Nanobody variants against a DUF1801 domain-containing protein from Actinomycetes

Target sequence: MAETSTGLSATERAAVKQRAKELRDQEKAGKSREAGTAAVLEAIAKLGDDDRSLAEGLHRVVGEVAPQLVPKTYYGFPGYANDEGKVVLFLKPSSKFKERYATFTFEDRSTLDDGDIWAVAFAAHRWSPAVEKKVRELVKAATA

Starting nanobody, numbered sequentially along the chain: EVQLVESGGGLVQAGGSLRLSCVASGITISNKILAWYRQPPGNERDWVATIASKTTYYADSVKGRFTVSRDNAKNTLYLQMNSLEPEDTATYYCWDYTNNIWGQGTLVTVSS

Computed backbone of the complex, before any changes:
Amino acid sequence: MAETSTGLSATERAAVKQRAKELRDQEKAGKSREAGTAAVLEAIAKLGDDDRSLAEGLHRVVGEVAPQLVPKTYYGFPGYANDEGKVVLFLKPSSKFKERYATFTFEDRSTLDDGDIWAVAFAAHRWSPAVEKKVRELVKAATA
Amino acid sequence: EVQLVESGGGLVQAGGSLRLSCVASGITISNKILAWYRQPPGNERDWVATIASKTTYYADSVKGRFTVSRDNAKNTLYLQMNSLEPEDTATYYCWDYTNNIWGQGTLVTVSS
């Protein structure tokens, strides 16, 4: 009848210590997710109309399709990271680079692989039902 | 000149409700992304809620209890706060990310 950590076996003490660490890491990740969400929403709010429509749409789609991803700004852009903290995809706004289009860009941790060559960047002008349909498909495939 | 003016704060018992208002002038708030933040006594400002074009977002501590909305005709952002807890005691600010403008804040005190 071991009632304290000092009364537990070495195996039991190790298990308790590991669980305590896991709970602290979960709390830290939760606070990081809220901070990341606020930061990404701020980055989105500062975009011009067309870029903002794409970023808002992407944010909503990621939350619906790949909720395990954590919002995280990437070079100041709206991004979404995996549980290792690696950005899987982000929106590259058109206006910051004086380009005709924004780009949904998929990074090294995405799972869009298809043979020896595949697309990882997709140009878009503004959010629409057609863009939403494609982005949903891409986000599902990239996070499968 | 762009201004945001919060109102509706006050003293309320735990379990009670308040509705905060943030009236904007000098800008039109329709389709803007706007937020509520709060600053508990002696602490940093914390994000509370954001309203975007089609979706609202909430901090975990307020989900299910708080609702952000806007009335474009009145150029006003709202925060409906239900089931208030003492931990909700703070000065509440509305925030316009686009223009980097805060309101003056409205104090909410929740007594046990």

All structures and binding outcomes here are computed predictions, not measurements.

If we swap in A59N, does the starting binder hold the target any differently? Prediction: yes, it loses much of its hold. Ala59 in CDR2 only grazes the target's Glu34, and with asparagine no reliable complex emerges. So faint a contact does not explain the loss. The starting design remains the incumbent, the best so far and the basis for the next variant.

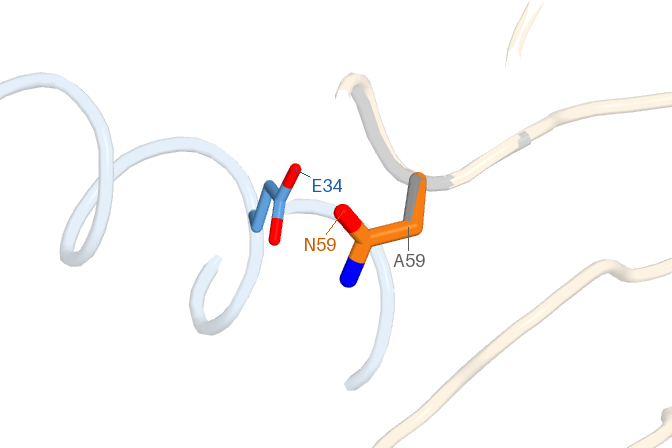
A59N near the target's Glu34, laid onto the earlier pose, with the old side chain gray, the new one orange and target residues blue. Only one of the repeated predictions is pictured each time, with dashes for its possible hydrogen bonds; the description keeps to bonds found in a majority of the models.

How would K54P change engagement with the target? Prediction: it weakens engagement greatly. Lys54 in CDR2 lies near the target's similarly charged Arg60, yet replacing it with proline leaves no dependable binding pose. Proline may distort the loop, outweighing any relief from repulsion. Lys54 stays.

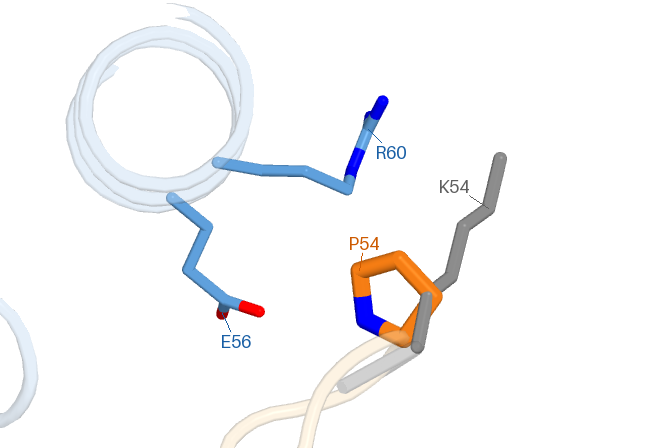
K54P on the earlier pose, with the target's Glu56 and Arg60.

Is the S53N variant a poorer binder than the incumbent? Prediction: yes, far poorer. Ser53 in CDR2 hydrogen-bonds to the target's Glu56 through both backbone and side chain. The asparagine variant cannot be placed with confidence, perhaps because a longer side chain spoils this close fit. Ser53 stays.

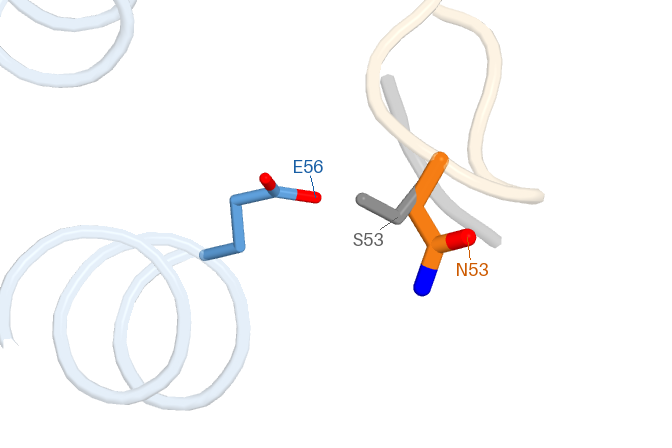
S53N on the earlier pose, with the target's Glu56.

How does binding shift, if at all, with I33L? Prediction: it shifts upward. Ile33 in CDR1 rests against the target's Ile44, Ala45, Arg52 and Glu56, and leucine keeps all but Glu56. No new contact explains the gain, though leucine, which branches farther from the backbone, may fit this partly hydrophobic patch more comfortably. I33L joins the incumbent.

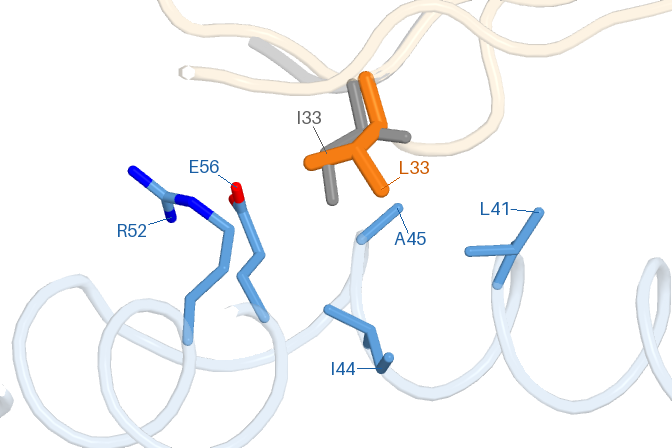
I33L among the target's Leu41, Ile44, Ala45, Arg52 and Glu56.

Is the Y97P variant a stronger binder? Prediction: yes, stronger. Tyr97 in CDR3 lies against the target's Glu42 and Ala45, while proline keeps only Ala45. Elsewhere, the binder's Leu33 now reaches Glu56, Trp47 meets Glu34 and Trp95 meets Glu42. A smaller, more rigid residue may let its neighbors settle closer. Y97P is carried forward.

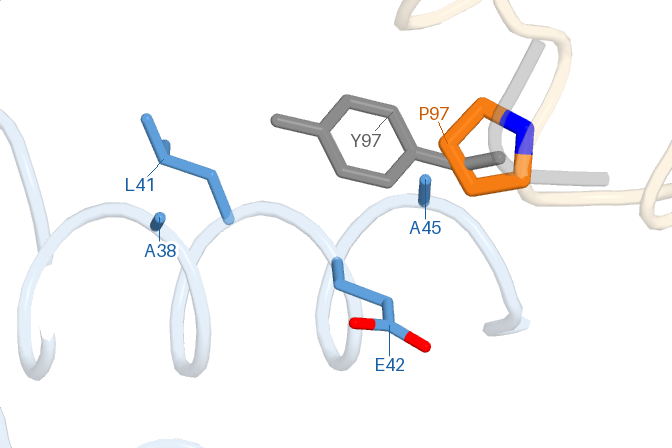
Y97P with the target's Ala38, Leu41, Glu42 and Ala45.

After Y57S, does binding go down? Prediction: yes, it drops sharply. Tyr57 in CDR2 covers the target's Leu41 and His59, and the serine variant finds no convincing pose. Serine is probably too small to replace the ring's broad packing surface. Tyr57 stays.

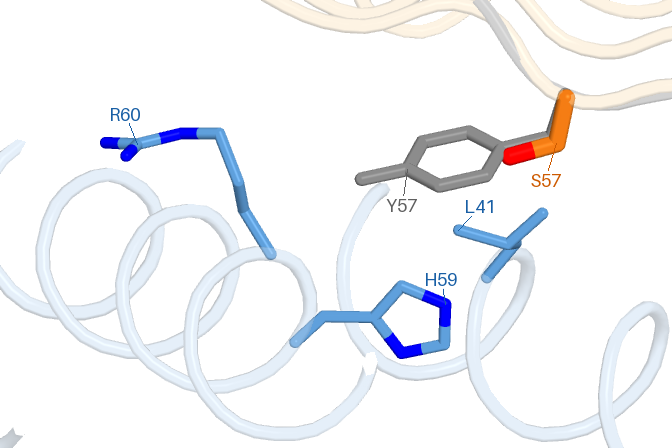
Y57S on the earlier pose, with the target's Leu41, His59 and Arg60.

If we swap A59N into the present incumbent, does it hold on any differently? Prediction: yes, it loses hold. The binder's Ala59 now sits against the target's Glu34. Asparagine keeps that contact, but the binder's Trp47 loses its own with Glu34, which suggests that the larger residue disturbs nearby packing. Ala59 stays.

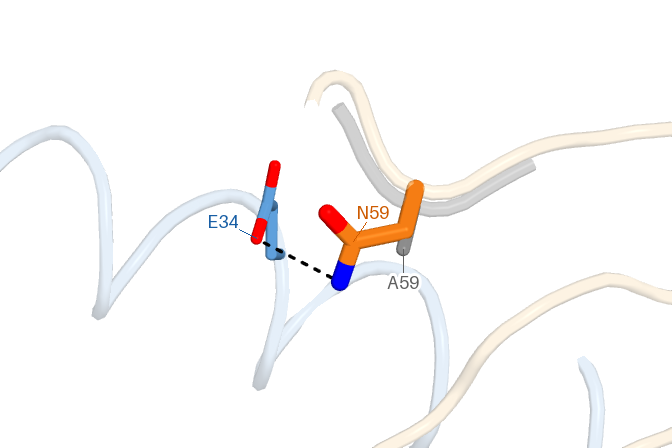
A59N beside the target's Glu34.

How would W95K change engagement? Prediction: it strengthens engagement. Trp95 in CDR3 leans on the target's Glu42, and lysine preserves that contact while adding a salt bridge. The binder's framework residue Tyr37 gains a hydrogen bond to Glu42, and its Pro97 backbone gains one to the target's Lys46, although Trp47 lets go of Glu34. Giving the acidic Glu42 charged and polar partners probably accounts for the gain. W95K joins the incumbent.

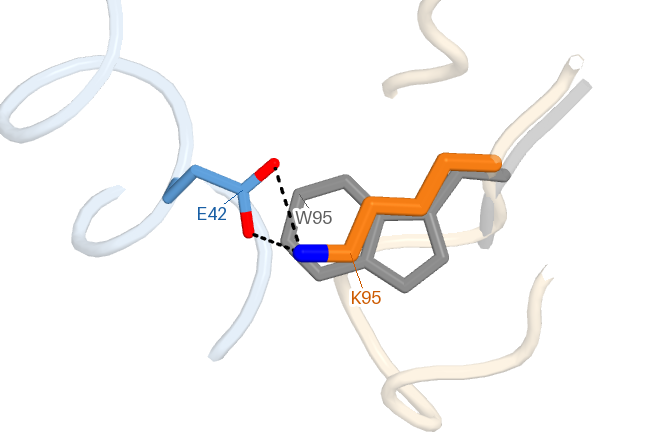
W95K beside the target's Glu42.

Is the N31T variant a poorer binder than the incumbent? Prediction: no, it is about equivalent. Asparagine and threonine at this CDR1 position both just brush the target's Arg52, so little seems to depend on the choice. Asn31 stays.

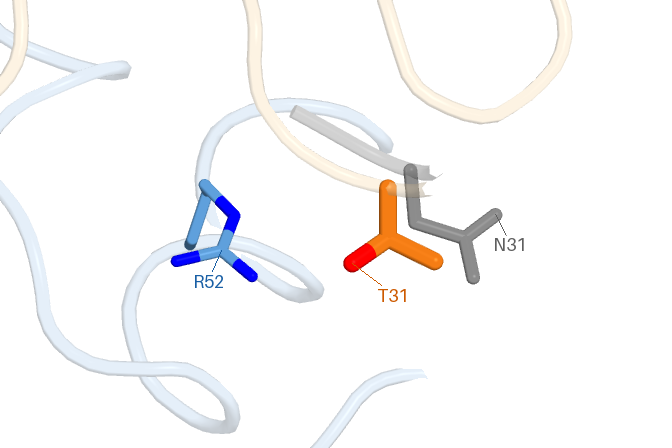
N31T near the target's Arg52.

How does binding shift, if at all, with T50Y? Prediction: it shifts far downward. Thr50 in CDR2 nestles against the target's Leu41, and with tyrosine no trustworthy complex forms. The ring probably needs more room than this spot offers. Thr50 stays.

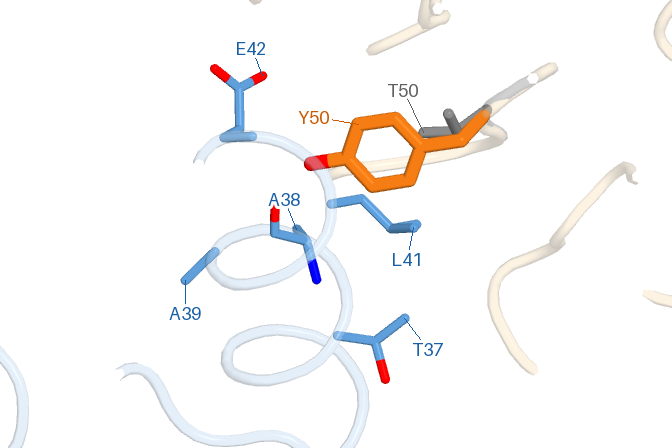
T50Y on the earlier pose, with the target's Thr37, Ala38, Ala39, Leu41 and Glu42.

Is the K54F variant a stronger binder? Prediction: yes, stronger. In the incumbent, Lys54 of CDR2 only skims the target's Glu56, and phenylalanine does the same, so the contacts leave the gain unexplained. Phenylalanine may favor a useful loop shape, or remove an unhelpful positive charge without proline's backbone constraint. K54F is carried forward.

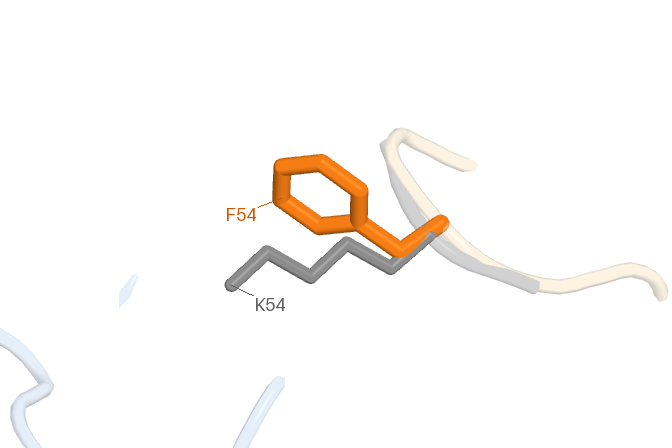
K54F, with no target residue close enough to be drawn.

After Y57L, does binding go down? Prediction: yes, it goes down. Leucine keeps the contacts of the binder's Tyr57 with the target's Leu41 and His59, and the binder's Ala59 gains one with Glu34. Leucine preserves a pose where serine did not, but a flat aromatic ring probably matches this surface better than either. Tyr57 stays.

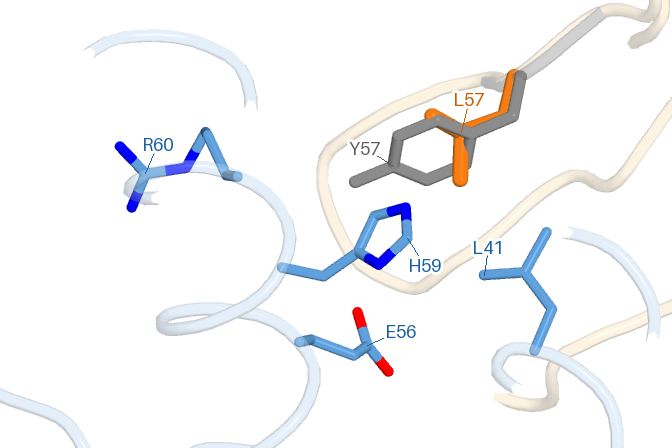
Y57L with the target's Leu41, Glu56, His59 and Arg60.

If we swap in L33T, does the binder hold on any differently? Prediction: yes, it loses hold. The binder's Leu33 touches the target's Ile44, Ala45, Arg52 and Glu56, whereas threonine reaches only Ala45. The binder's Ser53 also loses its hydrogen bonds to Glu56, and Pro97 slips off Ala45. New contacts from its Trp47 and Ala59 to Glu34 apparently cannot compensate for the underfilled patch. Leu33 stays.

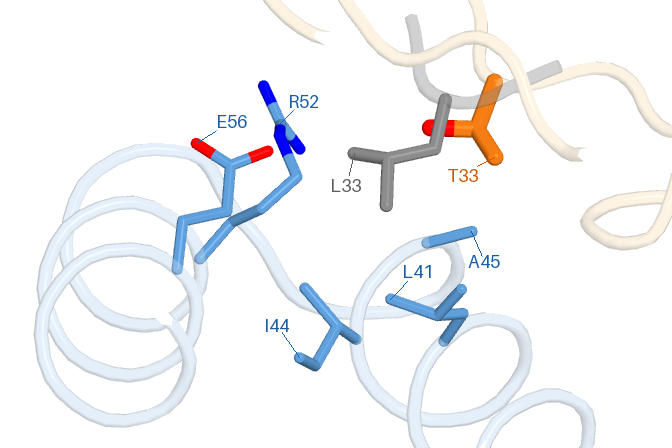
L33T among the target's Leu41, Ile44, Ala45, Arg52 and Glu56.

How would L33D change engagement? Prediction: it weakens engagement greatly. Like threonine, aspartate retains only the packing with the target's Ala45, but it also brings a negative charge close to Glu56. The binder's Pro97 loses its backbone hydrogen bond to Lys46 as well. Repulsion on top of lost packing plausibly explains the larger drop. Leu33 stays.

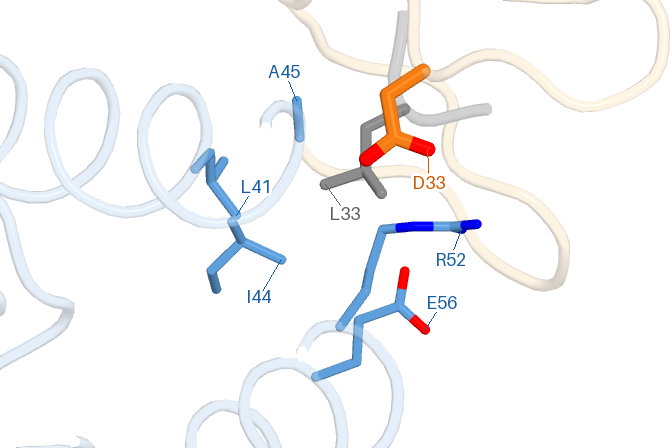
L33D among the target's Leu41, Ile44, Ala45, Arg52 and Glu56.

Is the S53E variant a poorer binder than the incumbent? Prediction: yes, poorer. The hydrogen bonds from the binder's Ser53 to the target's Glu56 give way to a glancing contact, and the binder's Leu33 loses Glu56 too. Like asparagine, glutamate is probably too large here, and it offers an acidic partner no side-chain hydrogen bond donor. Ser53 stays.

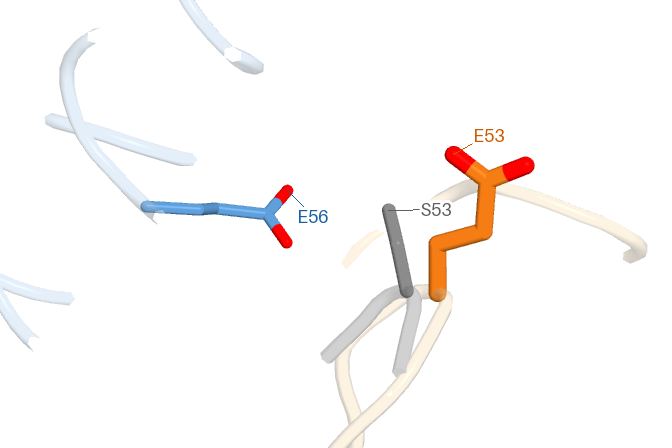
S53E beside the target's Glu56.

How does binding shift, if at all, with T50S? Prediction: it shifts far downward. Without the methyl group of the binder's Thr50, serine scarcely reaches the target's Leu41. The binder's Leu33 picks up Leu41 but loses Arg52 and Glu56, while its Ser53 gains a hydrogen bond to Arg52. This rearrangement suggests that the methyl helps seat the surrounding interface. Thr50 stays.

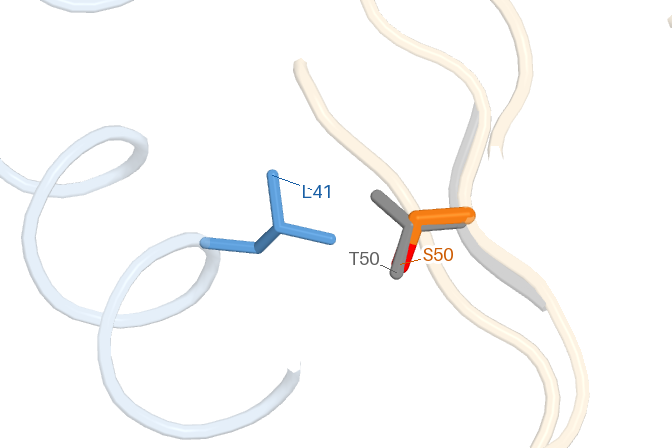
T50S beside the target's Leu41.

Is the T50V variant a stronger binder? Prediction: no, it is weaker. Valine resembles the binder's Thr50 in shape and keeps the contact with the target's Leu41, but the binder's Trp47 loses its contact with that residue. Together with the tyrosine and serine variants, this suggests that both threonine's size and its hydroxyl matter. Thr50 stays.

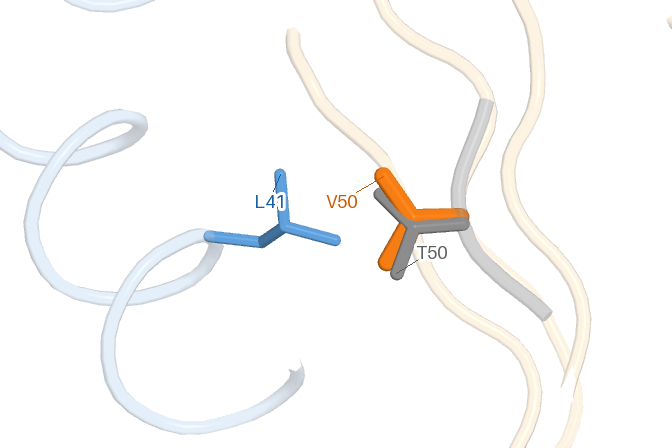
T50V beside the target's Leu41.

The best design overall carries I33L, K54F, W95K and Y97P. It is predicted to bind far better than the starting nanobody, with a confidently modelled interface.

Final sequence: EVQLVESGGGLVQAGGSLRLSCVASGITISNKLLAWYRQPPGNERDWVATIASFTTYYADSVKGRFTVSRDNAKNTLYLQMNSLEPEDTATYYCKDPTNNIWGQGTLVTVSS

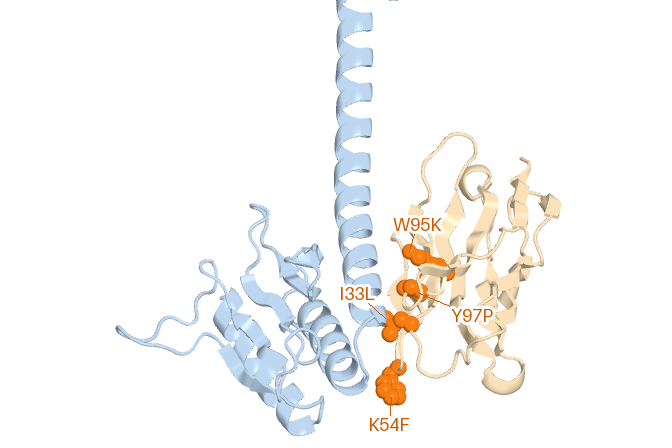
The whole final complex, with the target pale blue, the binder pale orange and the side chains that differ from the start as orange spheres.

On this helical face of the target, the predictions favor closely fitted packing around Leu41, Ile44 and Ala45. The binder supplies it with leucine at 33, threonine at 50 and an aromatic tyrosine at 57, which also covers the target's His59. Its framework Trp47 lies across the target's Thr37, Ala38 and Leu41.

They also favor polar partners for the neighboring acids: the binder's Lys95 and Tyr37 for Glu42, and its small Ser53 for Glu56. In CDR3, a compact Pro97 rests against the target's Glu42 and Ala45 and hydrogen-bonds to Lys46, while Thr98 bonds to the backbone of Ala45. The binder's Asp60 makes a backbone hydrogen bond to Glu34 despite their like charges. Phenylalanine is favored at binder position 54 for reasons the contacts do not reveal, and position 31 accepts asparagine or threonine.

In the binder, the predictions argue against short polar residues at 33, acids at 33 or 53 near the target's Glu56, asparagine at 53 or 59, proline at 54, and smaller nonaromatic residues at 57. At 50, they disfavor bulk and even threonine's close relatives, serine and valine.